# A minibinder meets a SnoaL-like domain

Let's begin on the surface our binder covers. The target is a bacterial SnoaL-like domain-containing protein, and the site takes in a strand with a neighbouring histidine-bearing turn, a proline-rich loop, and helices displaying leucine, methionine and aromatic side chains. All the structures and binding effects we discuss are computed predictions, and none comes from an experiment.

Here is the target: MKAFPRVPSQSAVDPAERISAIDFVSRLNWWFETWDVEAMVDAFLPDAVAYHFHGTIRGHDEIRQFFKKDYPYLIPGVSRHATNHIVDVDEDGVVVRYQNLLVRYATPESAAILGDGQAIDSPDDLPAIWLYSPMMDRLRRTEHGWKVFERFIGGSAINTRLNPPITDPAQLAKYMPQLKQA

And here is the starting binder, a helical protein of 92 residues: MSALLRLLDVASRSDDPDHVYFYQELRRYLRRLIRLIRAGDDSPRGRERIRQLAQNIAFFIVMHAAFTKNPELLAAMLPAAEELVAIKKANA

Predicted starting complex, target first:
């Protein structure tokens, strides 16, 4: 997917529908931050597909598995900020194009303190933009509100100096529980 | 370096269409790291390049563990991550 594809010069989407679609995308980011697996899974249609540069995720079972595995442990200390929303008409709904800015506000070790209501003394150069991703979410209107039908995560730009350090091989065993079953 | 070469071999044999871009990137990064190590630039700049690339590959494969069920790949990734940590330390 191109980072900045050609778009119509004006949106044909009703303004109230535009606002509701943008709010829905913000809620998706929120459920990611709160690691609310069932809210996130429910935000997708049962046959939805997410194209990610690490791999394609298909349907509710794979979406749930992705969020239940080690993913919440891998990215603590990060927040997602959707920006520059363009909402256009799509077949059976709308398409929302935006940029996700992933801010690293803490290391994985210091992120655990934030939940206690304490001020975090972040390392030098934090908070900072860690990852930039152009996004395209194709949404469908249902009796229960918006649902994602198809998600495209475009080419990402990563400040690799802000990647979590991998200092303990035992931490990798936590991320790869399937090795214990093989 | 044997675990990195094994991971490169596994990545080179995969034909999973859902993970093509991951395998392409992983091969490219591993080959680059191997070339940097074999070039033997032990200046501070050379060591920093090796440290940074080793750290990035380790993170890249850890993130991919959330997306793959391939047992051969997972079995190759853990020893490779251990070697990447050791490479980072050796080039501190």
């Amino acid at each position: 997917m191109k980072a900045f594809p050609r778009v119509p010069s004006q949106s044909a989407v009703d303004p109230a529908e535009r606002i509701s679609a943008i709010d829905f995308v913000s809620r998706l980011n929120w459920w990611f931050e709160t690691w609310d697996v069932e809210a996130m899974v429910d935000a997708f249609l049962p046959d939805a597909v997410a194209y990610h540069f690490h791999g394609t995720i298909r349907g509710h079972d794979e979406i749930r598995q992705f969020f239940k595995k080690d993913y919440p442990y891998l990215i603590p200390g990060v927040s997602r900020h959707a920006t520059n929303h363009i909402v256009d008409v799509d077949e059976d709904g709308v398409v929302v194009r935006y940029q996700n800015l992933l801010v690293r506000y803490a290391t994985p070790e210091s992120a655990a303190i934030l939940g206690d209501g304490q001020a975090i003394d972040s390392p030098d150069d934090l908070p900072a933009i860690w990852l930039y991703s152009p996004m395209m979410d194709r949404l469908r209107r249902t009796e229960h509100g918006w649902k994602v039908f198809e998600r495209f995560i475009g080419g990402s730009a990563i400040n690799t100096r802000l990647n979590p350090p991998i200092t303990d091989p035992a931490q990798l065993a936590k991320y790869m529980p399937q090795l214990k079953q093989a | 370096m044997s675990a990195l070469l094994r991971l490169l071999d596994v990545a080179s044999r995969s034909d999973d269409p859902d993970h093509v871009y991951f395998y392409q990137e992983l091969r490219r990064y591993l080959r680059r790291l191997i070339r940097l190590i074999r070039a033997g630039d032990d200046s501070p700049r050379g060591r920093e390049r090796i440290r940074q690339l080793a750290q990035n590959i380790a993170f890249f494969i850890v993130m991919h563990a959330a997306f793959t069920k391939n047992p051969e790949l997972l079995a190759a990734m853990l020893p490779a991550a251990e070697e990447l940590v050791a490479i980072k330390k050796a080039n501190a």

We compare each variant with the parent, meaning the best design so far.

## The strand and the central helix

We start with Q52L and F67M together, and predicted binding is about the same. In binder helix 3, leucine 52 settles against target T160 and R161, which glutamine only grazed. Methionine 67 keeps the phenylalanine's contacts with target H54, G55, I57 and F66, but misses H52. The binder also shifts, and its N56 loses hydrogen bonds to target T160 and N163. Gains and losses may cancel, and neither swap is kept.

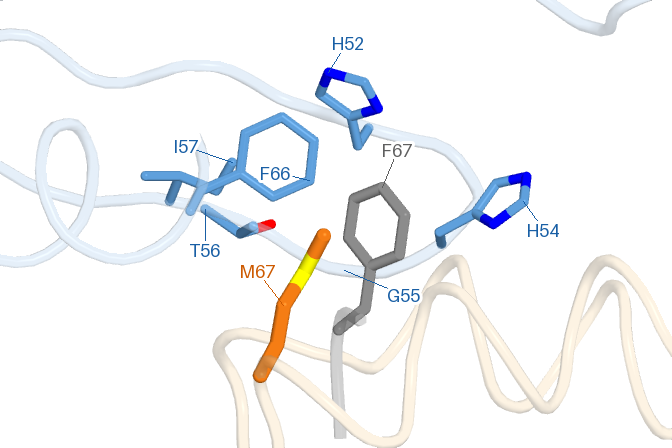
Binder swap F67M near target H52, H54, I57 and F66, with the old side chain gray, the new one orange and target residues blue. Dashes in these pictures mark polar contacts in a single prediction; the discussion ignores those that don't recur across predictions.

With F59V and H64N, also in helix 3, the modelled interaction gets weaker. The parent's F59 rests against target W130, N163 and P164, while its H64 touches target H54 and hydrogen-bonds to that residue's backbone. The variant cannot be placed reliably. Shorter side chains may fall short of these partners, but we cannot blame either swap alone. We drop both.

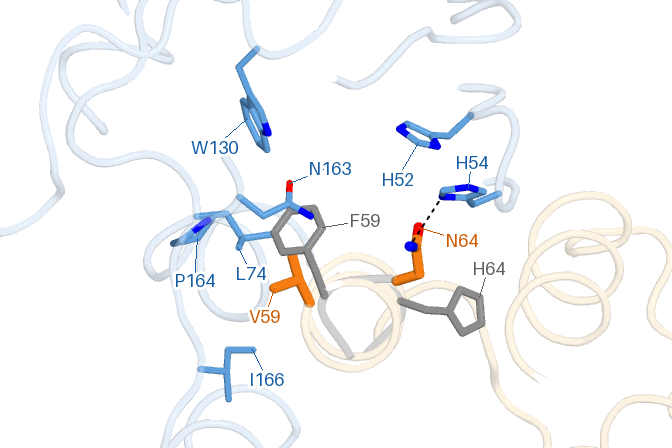
Binder swaps F59V and H64N, with target H54, W130, N163 and P164.

V62T leaves predicted binding essentially unchanged. The binder's valine sits among target L74, I166, L172 and Y175. Threonine, similar in shape but polar, keeps L172 and picks up target Y73, while binder K69 gains a salt bridge to target E62. This position seems to tolerate some polarity, but the parent stays.

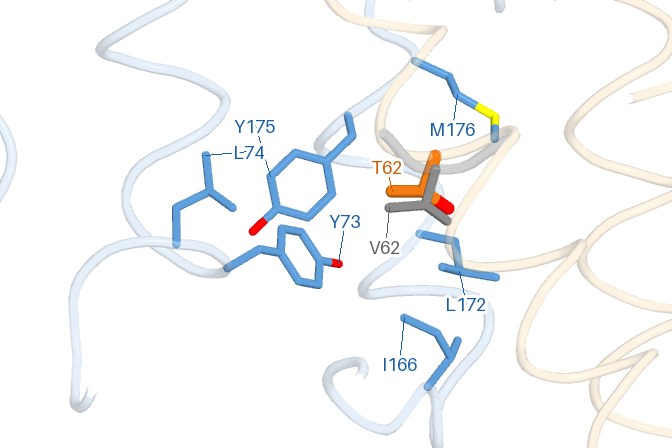
Binder swap V62T among target Y73, L74, I166, L172 and Y175.

Pair F60L with L74I, and the design is about as likely to bind, by the model. Binder L60 touches target H54, as the phenylalanine did. Over in helix 4, binder I74 keeps target L179 but lets go of M176 and Q178, which suggests some slack at this edge. Neither swap goes forward.

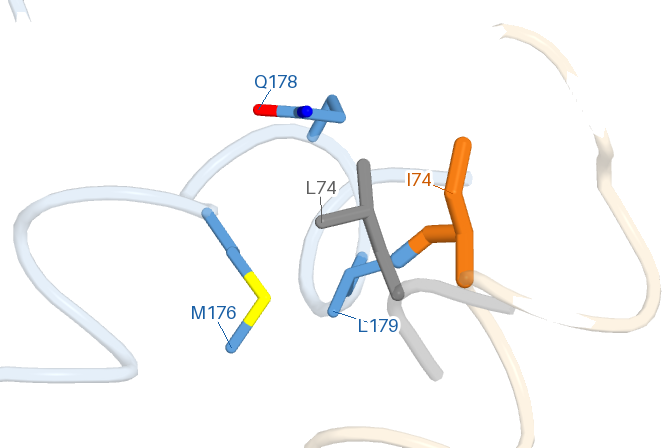
Binder swap L74I beside target M176, Q178 and L179.

Now take D18Y, in binder helix 2: it is predicted to bind more weakly. The aspartate lies against target T56, shares a backbone hydrogen bond with it, and forms a salt bridge with target R58. A bulky ring may fit poorly where the chains come so close, though we have no trustworthy structure to check that against. Aspartate stays.

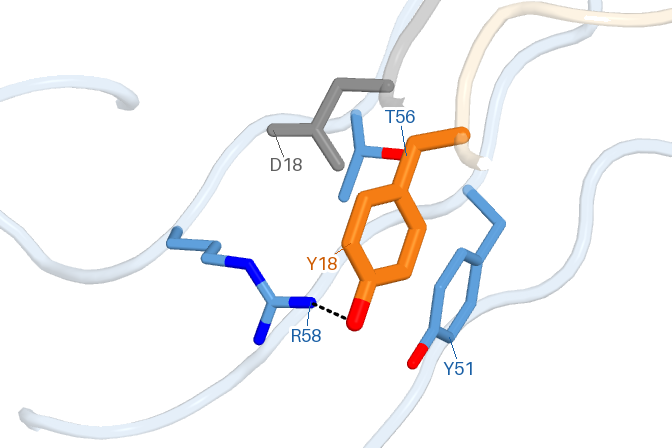
Binder swap D18Y near target Y51, T56 and R58.

## The hydrophobic patch and its rim

For V62I, the modelled interaction holds steady. The larger isoleucine still touches target I166 and L172, but no longer L74 or Y175, and binder V85 picks up target P169. The extra carbon brings no evident benefit, so we keep valine.

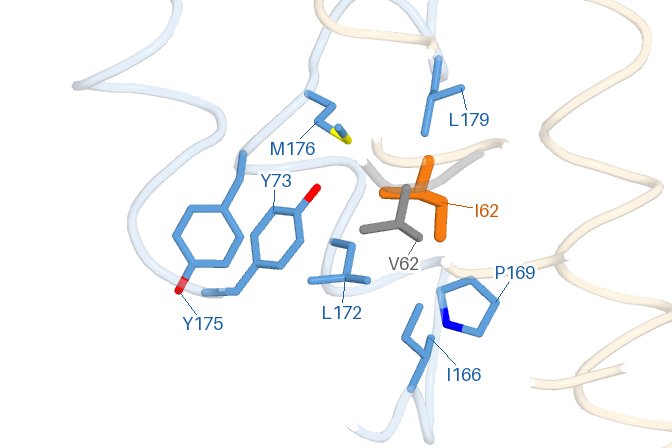
Binder swap V62I with target I166, P169, L172 and Y175.

The variant carrying F59Y and H64D is less likely to bind, by the model. One swap adds a hydroxyl to the ring that meets target W130. The other puts a short, negative side chain where histidine bonded to the backbone of target H54. Either polar group could be costly to bury, but the bound arrangement is uncertain and we cannot separate them. Both are discarded.

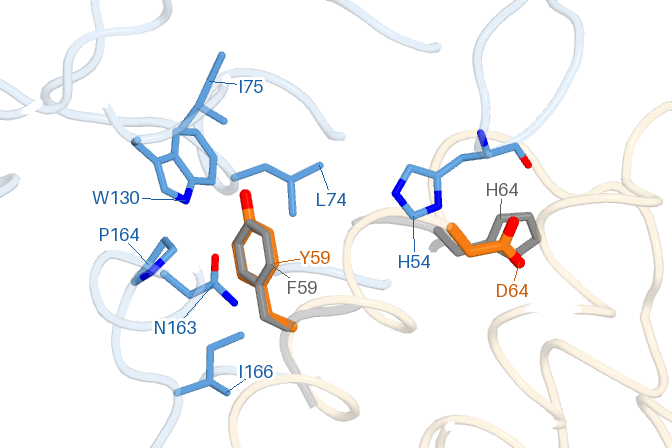
Binder swaps F59Y and H64D, with target H54, W130, N163 and P164.

N56M with E82I weakens the modelled interaction. In the parent, N56 hydrogen-bonds to target T160 and N163, and E82 in helix 4 leans on target P169. Methionine cannot reproduce the amide's bonds, which might matter, although the Q52L and F67M variant loses them with no net cost. Without a dependable structure, the cause stays open, and we return to the parent.

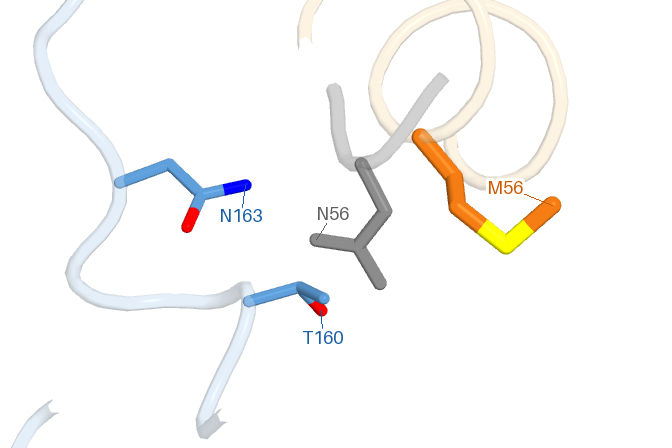
Binder swap N56M beside target T160 and N163.

## Around the histidine turn and nearby helices

F60M, on its own, is predicted to bind more weakly. Binder F60 lies against target H54, and the model cannot settle on a placement for the methionine variant. Since leucine is tolerated here, at least alongside L74I, losing the ring is unlikely to be the whole story. The contacts do not explain this result, and the swap is dropped.

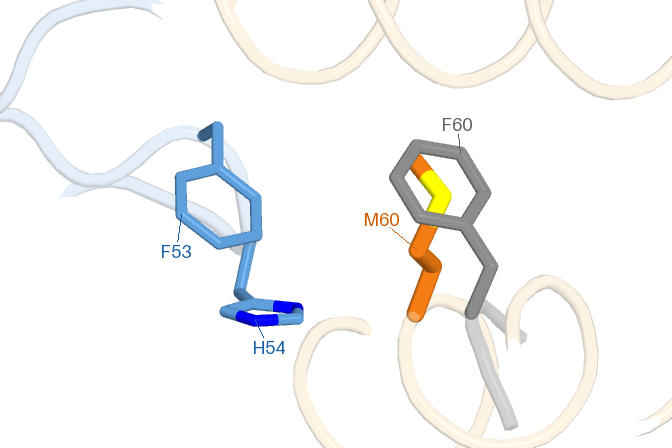
Binder swap F60M next to target F53 and H54.

M63L makes little difference to predicted binding. The binder's methionine reaches target H54, Y71, L74 and I75, whereas the shorter, branched leucine reaches only H54. A salt bridge from binder K69 to target E62 appears and may compensate. We stay with methionine.

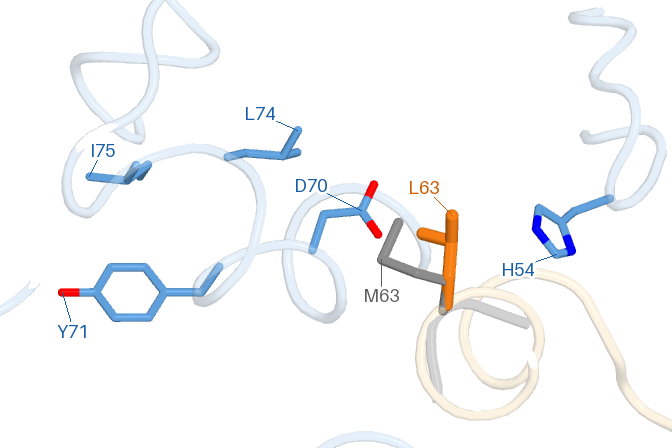
Binder swap M63L with target H54, Y71, L74 and I75.

Combine V62F with P71E, and the modelled interaction is about as strong as the parent's. The new ring retains target L74, L172 and Y175 but loses I166, and binder A65 parts from target M176. Binder position 71, in helix 4, has no consistent partner before or after. There is apparently room for a ring at 62, but this pair is not adopted.

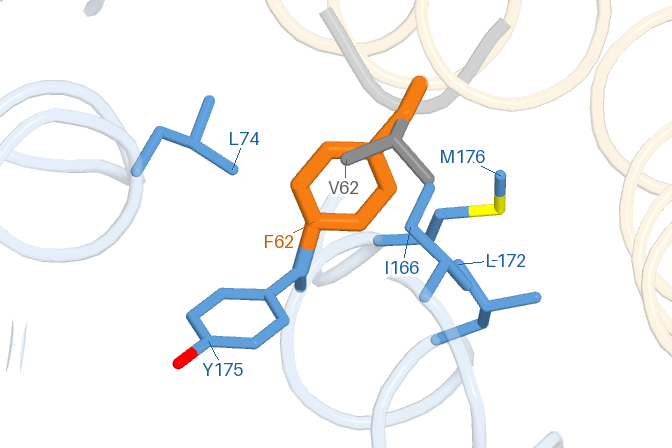
Binder swap V62F among target L74, I166, L172, Y175 and M176.

F67L together with K69E makes binding less likely, by the model, and leaves the binder's placement unresolved. The parent's F67 spans target H52, H54, G55, I57 and F66, a surface leucine may cover less well. Binder K69, in a loop, has no steady partner in the parent, but pairs with target E62 in some variants, so a glutamate there might be repelled. Either swap could be responsible, and we keep neither.

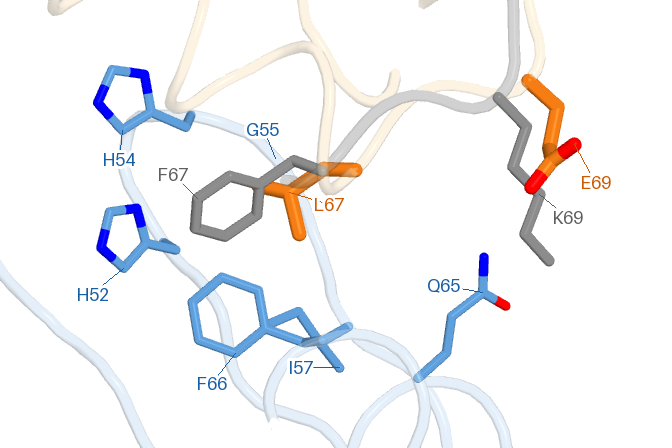
Binder swaps F67L and K69E, with target H52, H54, I57, Q65 and F66.

## Along the proline-rich loop

Q55N is predicted to bind far more tightly. In binder helix 3, glutamine simply rests on target P165. Asparagine, one methylene shorter, keeps that contact and hydrogen-bonds to the backbone of target P164 and I166. Prolines restrict a loop's movement, so the shorter amide probably meets backbone groups that are already held in position.

Elsewhere, binder F59 gains target I166, binder V85 gains target P169, and binder K69 pairs with target E62. The improvement comes even though binder D18 loses its packing against target T56 and its salt bridge to R58, and binder V62 loses target Y175. This variant becomes the parent.

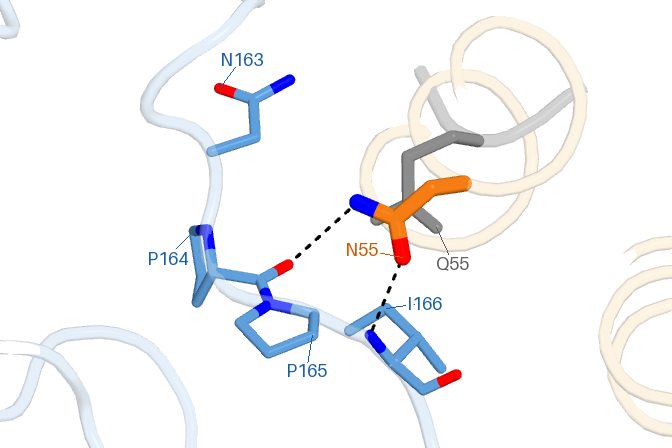
Binder swap Q55N beside target N163, P164, P165 and I166.

From that parent, N55K with A58N makes the modelled interaction far weaker. Long, charged lysine is unlikely to reproduce asparagine's bonds to the target backbone, and enlarging binder A58 may crowd its partner, target I166. These are inferences, because no reliable complex emerges and the swaps come together. We keep N55 and A58.

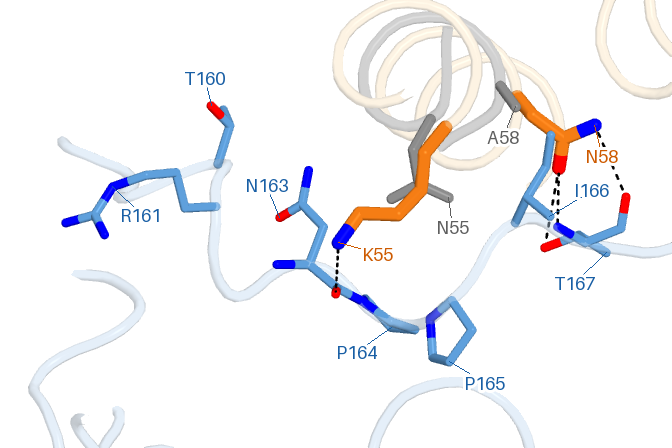
Binder swaps N55K and A58N along target P164, P165, I166 and T167.

With F60E and V62F, the design is more likely to bind, by the model. Binder E60 hydrogen-bonds to target H54, where phenylalanine only made packing contact; a carboxylate is a natural partner for a histidine NH. At binder position 62, this parent's valine touches just target L172, while the ring spreads across Y73, I166, P169, Q171 and L172. Binder D18 and Q52 gain bonds to the backbone of target T56 and T160, respectively, while binder V85 loses target I166 and T167.

Remember that V62F brings no gain when paired with P71E in the starting design. The benefit here could come from the glutamate, from the ring in its new setting, or from both. Both swaps are kept.

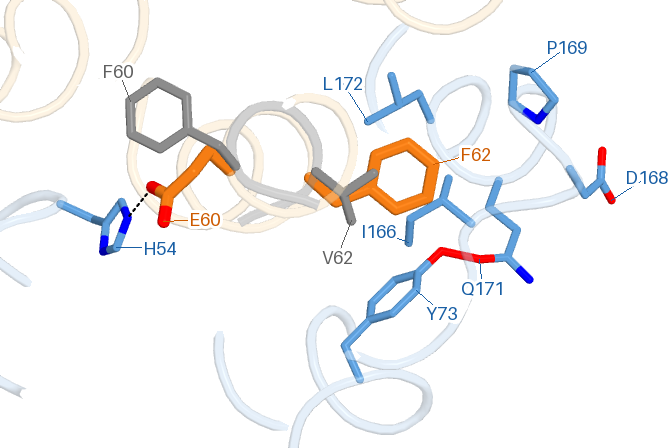
Binder swaps V62F and F60E, with target H54, Y73, I166, P169, Q171 and L172.

## The whole interface

The best design overall carries Q55N, F60E and V62F. It is predicted to bind far more tightly than the start, and its interface is modelled with confidence.

Its sequence is: MSALLRLLDVASRSDDPDHVYFYQELRRYLRRLIRLIRAGDDSPRGRERIRQLANNIAFEIFMHAAFTKNPELLAAMLPAAEELVAIKKANA

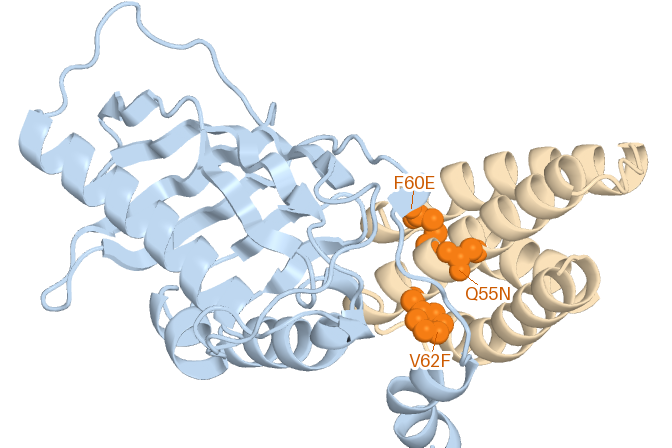
The final complex, with the target pale blue, the binder pale orange and side chains that differ from the start as orange spheres.

So what does this target want? The predictions favor an interface carried by binder helix 3, most clearly with a short amide at position 55 that bonds to the backbone of the proline-rich loop. They also favor glutamate at 60, facing target H54, in combination with phenylalanine at 62, covering the patch around target I166 and L172.

Around these, they favor keeping the binder's amide at 56, small alanine at 58, phenylalanines at 59 and 67, and histidine at 64. That evidence comes from paired swaps, and methionine at 67 is tolerated in one pairing. Binder positions 63 and 74 appear to accept similar hydrophobic residues.

What the predictions advise against is tyrosine in place of aspartate at 18, methionine at 60, and paired changes that disturb 59 and 64, 56 and 82, or 67 and 69. Above all, they disfavor putting longer side chains at 55 and 58 together, where the binder lies against the target's loop.